# Nanobody substitutions at the helix and strand surface of Cro

The nanobody covers a mixed surface on Cro from Enterobacteriaceae: a helical face bearing hydrophobic side chains and arginines, and neighbouring strands with an acidic loop. All structures and outcomes here are predictions from a structural model, unverified by experiment.

Target sequence: MMTFTLKDYASQVGQVRAGERLGVTQIAISKAVRSGRNIVVHVTDDGKVSAYESKPFPAKAKKNKSVKSIHSNSGSGV

Starting nanobody: QVQLVESGGGLVQAGGSLRLSCAASGSISAILVEGWYRQAPGKQRELVATIAFNGKIEYADSVKGRFTISRDNAKNTVYLQMNSLKPEDTAVYYCRHLGYVGNDLGPYWGQGTQVTVSS

Co-folded model of the target and the binder:
């Protein structure tokens, strides 16, 4: 399993491809990269792609008060 | 489609050197990781060396300090310089690319090249 920053991954494969592999829009990729969010992309040897975000502890984000993850509907189709 | 063309394998005496080359042909649109793997008779295929698009390089402990992976971006070719070869290095060496062809991200493998190190 290899890891890359979202910025490097999206720069290499394009933001549309990054979005398609991660199940988000190209706009969401663009926003995440520009805001400097600490997102790491995991790529398996068979080409499965996932991403995880690191946040400082303690978190200061009241606007992210629910800590509603991108995978809030994980295990269901969307 | 994509073809990986390997060259440079052969028979060599212990202590000798070989350089393997892997040229990719076809429509790879974005490369993430390139590397070399090997499989000796009766053993599982093992990683030898990888180089990522961001320049990160990894080696198996058994080859560290003796083997060097490199990339020539102008030729779209990956090399494995193998120095101080030992009989234990005898194996089929496979080139592997992890990259996109169209919208499919999958590993692509070469056919393999035999390296035989005589004692």
């Amino acid at each position: 399993m290899m890891t890359f920053t979202l910025k490097d991954y999206a720069s290499q494969v394009g933001q549309v491809r990054a979005g398609e592999r991660l199940g988000v829009t190209q706009i969401a990729i663009s926003k995440a990269v520009r805001s400097g969010r600490n997102i790491v992309v995991h790529v398996t040897d068979d080409g499965k792609v996932s991403a995880y975000e690191s946040k400082p502890f303690p978190a200061k984000a009241k606007k992210n008060k629910s800590v509603k993850s991108i995978h809030s509907n994980s295990g269901s189709g969307v | 489609q994509v073809q990986l063309v390997e060259s440079g394998g052969g028979l060599v005496q212990a202590g000798g050197s070989l350089r393997l080359s892997c040229a990719a042909s076809g429509s790879i649109s974005a490369i993430l990781v390139e590397g070399w793997y090997r499989q000796a008779p009766g053993k599982q295929r093992e990683l030898v060396a990888t180089i990522a698009f961001n320049g990160k390089i990894e080696y198996a402990d058994s080859v560290k300090g003796r083997f060097t992976i490199s990339r020539d971006n102008a030729k779209n070719t990956v090399y494995l310089q193998m120095n101080s070869l030992k009989p234990e290095d005898t194996a089929v060496y496979y080139c592997r690319h992890l990259g996109y062809v169209g919208n499919d991200l999958g590993p692509y493998w070469g056919q393999g090249t035999q390296v035989t190190v005589s004692s």

Numbering is sequential along each chain, rather than following an antibody scheme. The binder's CDR1 and CDR2 meet the target's strand residues M2 and F4 and helical residues D8 to V13. CDR3 spans the target's helical R17 and R21 and the turn from D45 to G47. Each design is built on the current lead, initially the starting nanobody, and compared with it.

## V33->I/F53->V/R96->G/Y100->G

Binder V33 rests on target M2, and F53 on target F4, D8 and Q12. Binder R96 hydrogen-bonds to the target's D45 backbone, while Y100 hydrogen-bonds to target Y9 and covers V13, R17 and R21.

This variant's predicted grip is far looser, and it is dropped. No reliable pose emerges. Removing two rings and an arginine probably strips away too much interface, though no single substitution can be blamed.

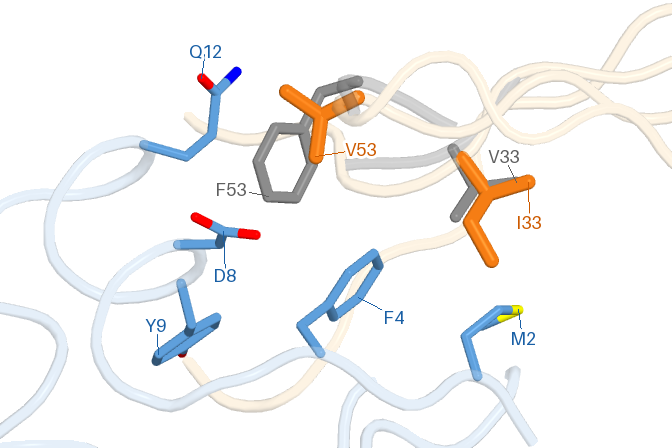
F53->V and V33->I laid onto the earlier pose near target M2, F4 and Q12, with old side chains gray, new ones orange and target residues blue. The close-ups each come from a single predicted structure, whose polar contacts are dashed; only those that persist from model to model count as bonds in the text.

## L32->I/F53->R

In CDR1, L32 lies against target Y9 and V43. In CDR2, F53 covers target F4, D8 and Q12.

Versus the current lead, this design is probably a much weaker binder and is set aside. Its placement is uncertain. Arginine may be a poor partner for target F4 despite the nearby acidic D8, or isoleucine's branching may fit badly.

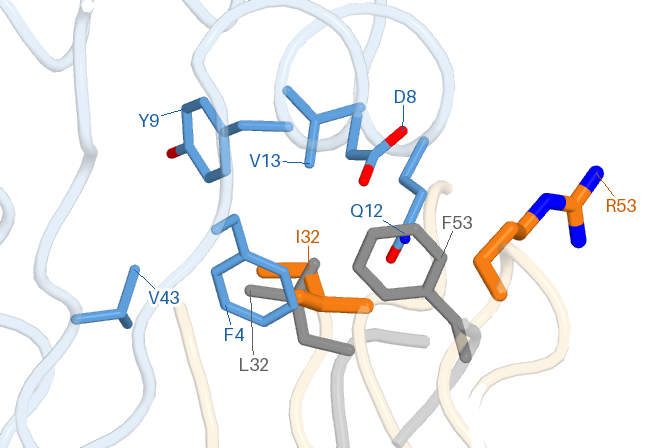
L32->I and F53->R beside target F4, D8, Y9 and V43.

## A30->N/L32->A/N54->R/G102->E

Binder A30 touches target V13, L32 meets target Y9 and V43, and N54 meets target F4. The backbone of binder G102 hydrogen-bonds to target R17.

With these substitutions, binding is expected to weaken sharply, so the lead stands. The model finds no convincing complex. Shortening L32 and putting larger polar groups beside hydrophobic target residues are both plausible causes.

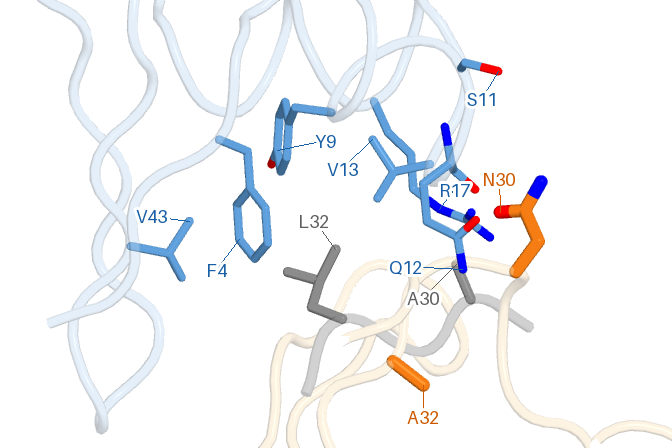
L32->A and A30->N laid onto the earlier pose near target Y9, V13 and V43.

## L32->A/F53->R/N54->R/L105->Y

Binder L32, F53 and N54 cover the patch around target F4 and Y9, while L105 in CDR3 rests on target G47.

The combination greatly destabilizes the modelled complex and is discarded. No dependable pose remains. Adjacent arginines and a shortened L32 probably disrupt the hydrophobic patch, so little can be learned about position 105.

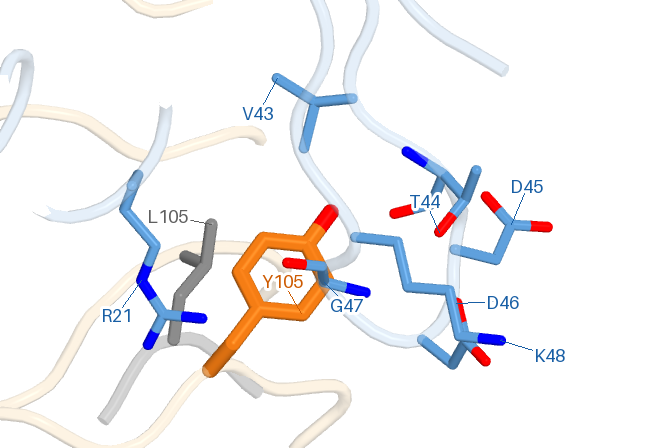
L105->Y laid onto the earlier pose near target R21, V43 and G47.

## V33->I/N54->T/E58->K/Y100->F

Binder V33 touches target M2, N54 touches target F4, and E58 has no steady partner. Binder Y100 covers target V13, R17 and R21 and hydrogen-bonds to Y9.

The predicted grip is tighter than before, and this becomes the current lead. I33 reaches both target M2 and F4, T54 stays on F4, and K58 shows no steady contact here. F100 keeps the ring's packing without the bond to target Y9. Better hydrophobic coverage may explain the gain, but the credit belongs to the set.

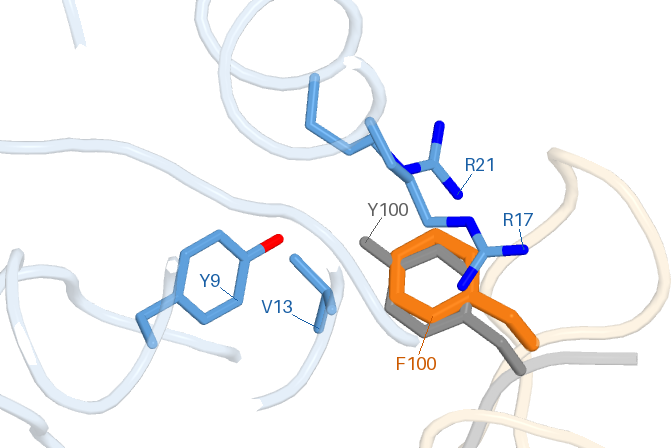
Y100->F among target Y9, V13, R17 and R21.

## D104->T/L105->V

In CDR3, D104 only grazes target R21, and L105 sits on target G47.

Against the current lead, this design is probably the stronger binder, and both substitutions carry forward. T104 has no steady partner and V105 stays on target G47. Binder L98 now also reaches G47, while L32 loses target V43. The loop may settle differently, but the contacts do not clearly explain the gain.

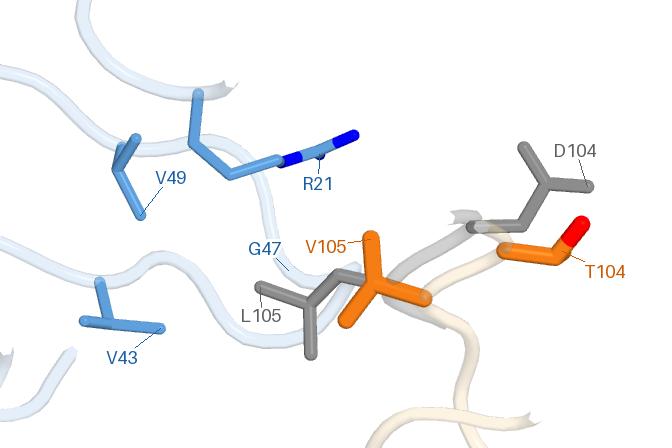
L105->V and D104->T near target R21, V43, G47 and V49.

## F100->Q

The ring of binder F100 lies across target V13, R17 and R21.

Introducing glutamine is predicted to weaken binding greatly, so F100 stays. Q100 touches target V13 and R17 and hydrogen-bonds to the V13 backbone, but loses R21. A hydrogen bond to target R17 appears from binder N103 and disappears from S29. This lone substitution suggests that polar bonds cannot replace a broad ring against valine and the arginines' flat groups and aliphatic stems.

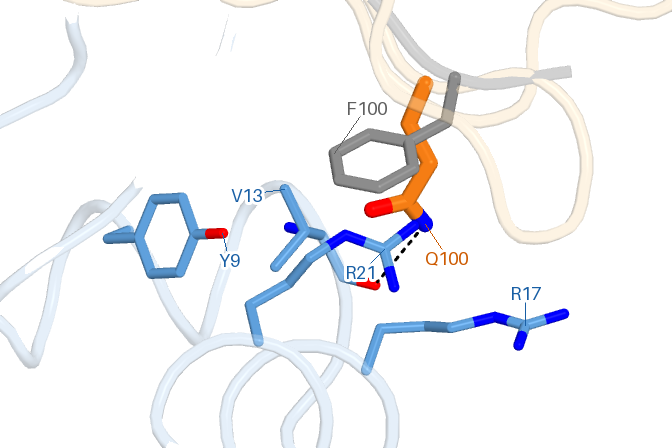
F100->Q beside target V13, R17 and R21.

## V105->F

Binder V105 in CDR3 contacts only target G47.

Phenylalanine leaves the complex's predicted stability about unchanged and is not adopted. The ring extends to target R21 and V49, and binder I33 gains target V43, while binder S29 loses its bond to target R17. There appears to be room for a ring, but the added packing brings no net benefit.

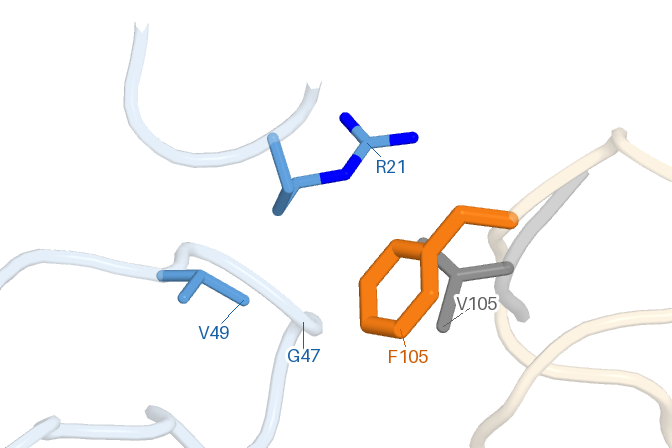
V105->F beside target R21, G47 and V49.

## K58->H/L98->K/F100->T/G102->Y

In the current lead, K58 touches target M2 and hydrogen-bonds to the M1 backbone. Binder L98 rests on target G47, F100 covers target V13, R17 and R21, and G102 bonds to R17 through its backbone.

The modelled grip is far looser, and the design is dropped. Its pose is unresolved. Losing the ring at 100 could be enough, although burying a lysine at 98 or crowding the loop at 102 may contribute.

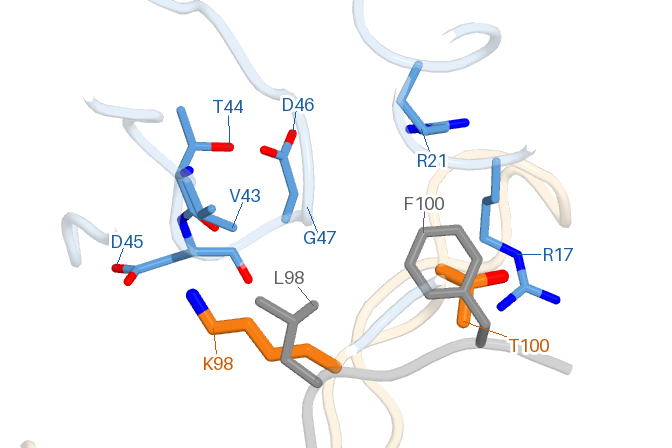
L98->K and F100->T laid onto the earlier pose near target R17, R21 and G47.

## I33->V/T54->N/K58->E/F100->Y

These substitutions restore the starting residues. Binder I33 currently meets target M2, T54 meets target F4 and D8, K58 meets target M1 and M2, and F100 covers target V13, R17 and R21.

This design is probably a much weaker binder than the lead, which is retained. V33 keeps target M2, N54 keeps only F4, and E58 has no steady partner. Y100 regains the bond to target Y9, but binder S29 loses target R17 and binder L98 loses target G47. The result supports the earlier set as a whole and suggests that the restored hydrogen bond cannot offset these losses.

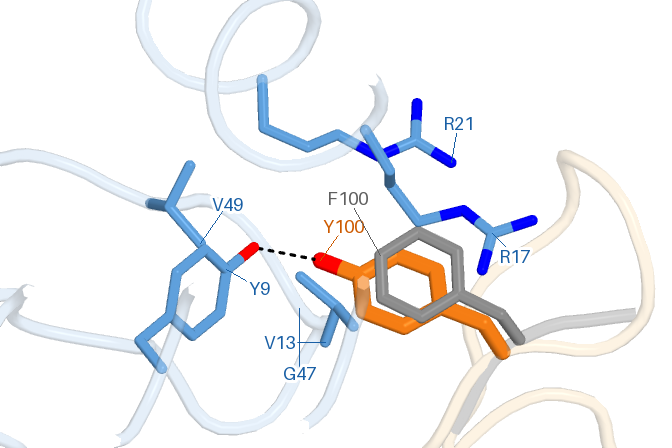
F100->Y among target Y9, V13, R17 and R21.

## I33->L/T50->I/R96->K/N103->Q

Binder I33 contacts target M2, which T50 only brushes. Binder R96 hydrogen-bonds to the target's D45 backbone, and N103 skims target E20 and R21.

With these changes, binding is expected to stay about the same, and none is kept. Binder L33, I50 and K56 all touch target M2, K96 preserves the D45 bond, and Q103 has no steady partner. Similar chemistry seems tolerated at 33 and 96, at least in this combination.

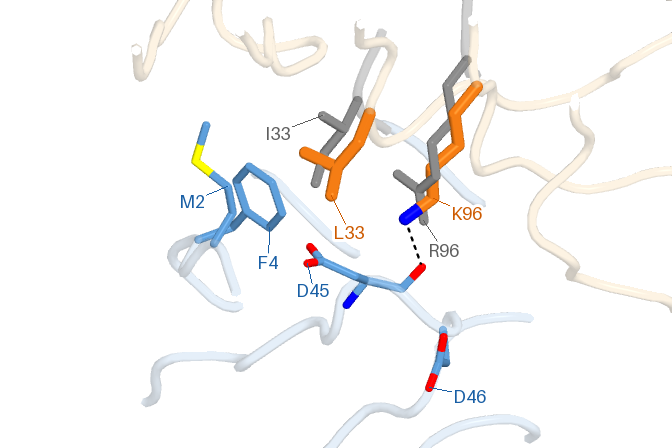
R96->K and I33->L near target M2, F4, D45 and D46.

## F53->H/F100->E

Binder F53 covers target F4, D8 and Q12, and F100 covers target V13, R17 and R21.

The pair strongly destabilizes the predicted complex and is rejected. No credible pose is found. Both sites lose a hydrophobic ring, and any attraction between glutamate and the target's arginines appears insufficient to compensate.

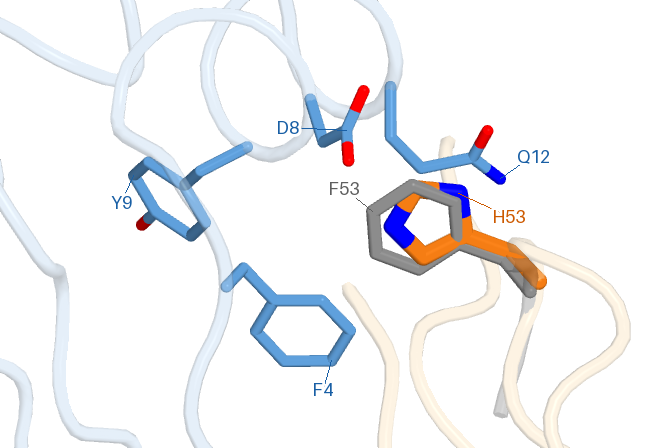
F53->H beside target F4, D8, Y9 and Q12.

## I31->H/R96->N/L98->V/V105->L

The backbone of binder I31 hydrogen-bonds to target Q12, and R96 bonds to the target's D45 backbone. Binder L98 and V105 both rest on target G47.

This variant's computed grip is much looser, leaving the lead in place. Its binding geometry is uncertain. Shorter side chains at 96 and 98 may fail to reach the target's turn, but neither is tested alone.

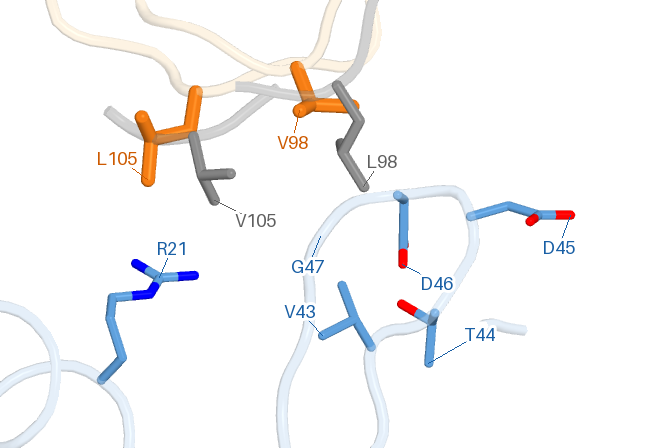
V105->L and L98->V laid onto the earlier pose near target D45, D46 and G47.

## V105->Y

Binder V105 offers a small nonpolar contact to target G47.

Versus the current lead, the tyrosine variant is probably the stronger binder, and it takes over. Y105 lies against target R21, G47 and V49 and hydrogen-bonds to the G47 backbone. Phenylalanine reaches the same residues without a gain, so the hydroxyl is the likely difference.

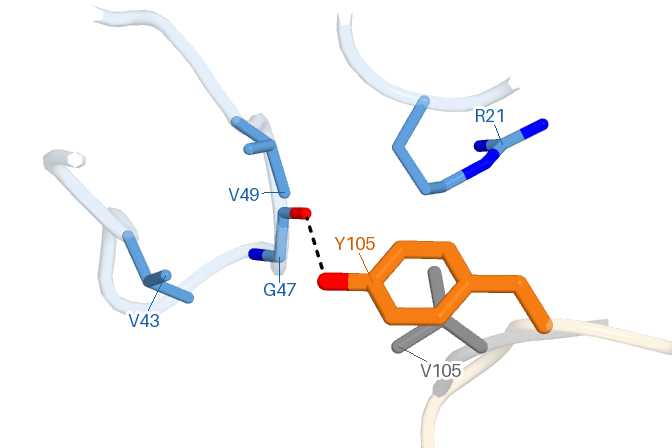
V105->Y beside target R21, V43, G47 and V49.

## K56->Y

Binder K56 in CDR2 makes only glancing contact with target M2.

With tyrosine here, predicted binding stays about the same, so K56 remains. Y56 does settle against target M2, but this peripheral contact may be too exposed to add much.

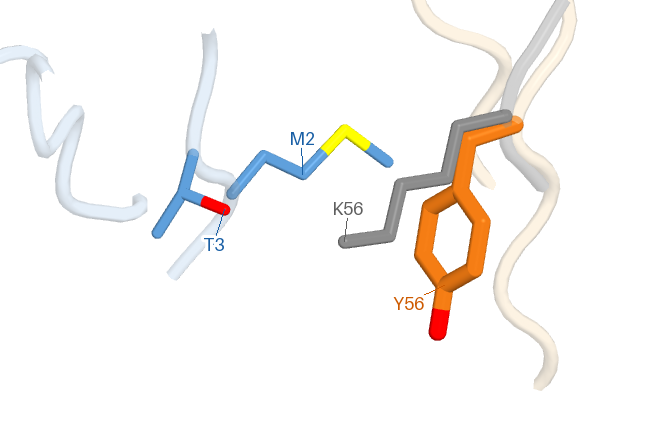
K56->Y near target M2 and T3.

## F53->R/K58->M/F100->G/Y105->S

Binder F53 covers target F4, D8 and Q12, and K58 touches target M2. Binder F100 spans target V13, R17 and R21, while Y105 meets target R21, G47 and V49.

These substitutions severely destabilize the modelled complex and are not kept. The binder has no well-defined placement, probably because aromatic packing is removed across the interface at once.

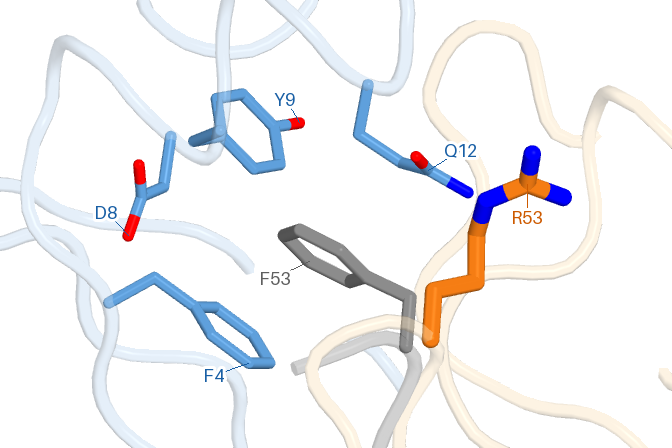
F53->R laid onto the earlier pose near target F4, D8, Y9 and Q12.

## I57->W/N103->D

Binder I57 in CDR2 has no steady partner, and N103 in CDR3 only brushes target R17.

The predicted grip is essentially no tighter or looser, and the lead is unchanged. W57 grazes target M2, D103 forms a salt bridge with target R17, and binder K56 bonds to the target's T3 backbone. The cost of shedding water may cancel the benefit of these polar contacts.

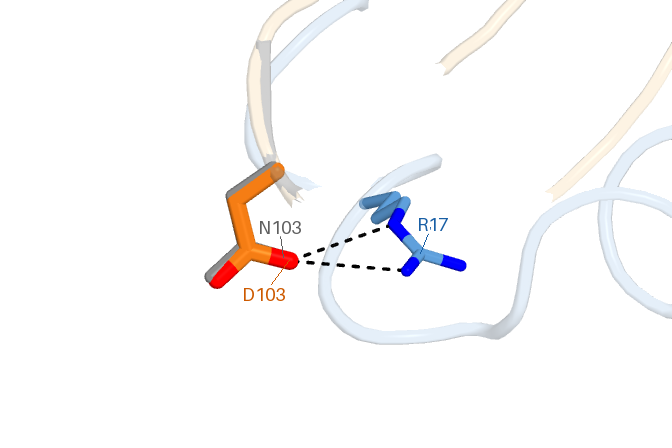
N103->D beside target R17.

## What this surface of Cro favors

The best design carries V33->I/N54->T/E58->K/Y100->F/D104->T/L105->Y. It has a confidently modelled interface and is predicted to bind far better than the starting nanobody.

Final nanobody: QVQLVESGGGLVQAGGSLRLSCAASGSISAILIEGWYRQAPGKQRELVATIAFTGKIKYADSVKGRFTISRDNAKNTVYLQMNSLKPEDTAVYYCRHLGFVGNTYGPYWGQGTQVTVSS

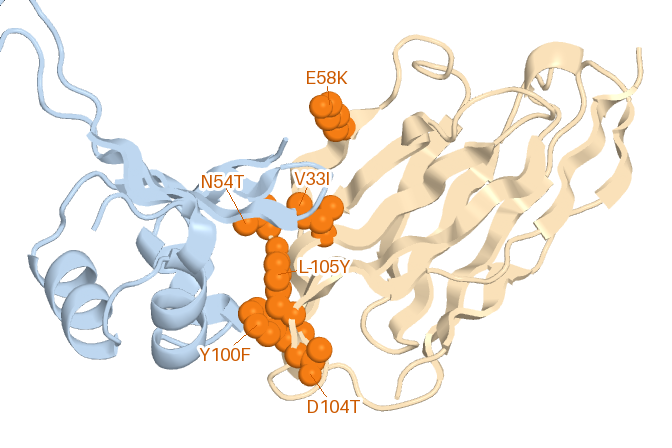
The whole final complex, with the target pale blue, the binder pale orange and side chains that differ from the start as orange spheres.

The predictions most clearly favor an aromatic ring at binder position 100, across target V13, R17 and R21, and tyrosine at 105, where it can both pack and hydrogen-bond at target G47. Around target M2, F4 and Y9, they favor hydrophobic coverage from L32, I33 and F53, supported by T54 and K58. Every design replacing L32 or F53 fares much worse in the model, though always with other substitutions present.

At the target's turn, the predictions favor a long basic side chain at binder 96, with L98 against target G47. In the final model, binder R96 forms a salt bridge with target D45, which framework Y37 also hydrogen-bonds. Backbone bonds from binder I31 to target Q12 and from G102 to target R17 persist and look worth preserving.

The model argues against replacing the rings at 53 and 100 with small or polar residues, even where a nearby target charge looks complementary. Extra peripheral contacts from binder 56, 57 or 103 bring no predicted gain in the designs tested.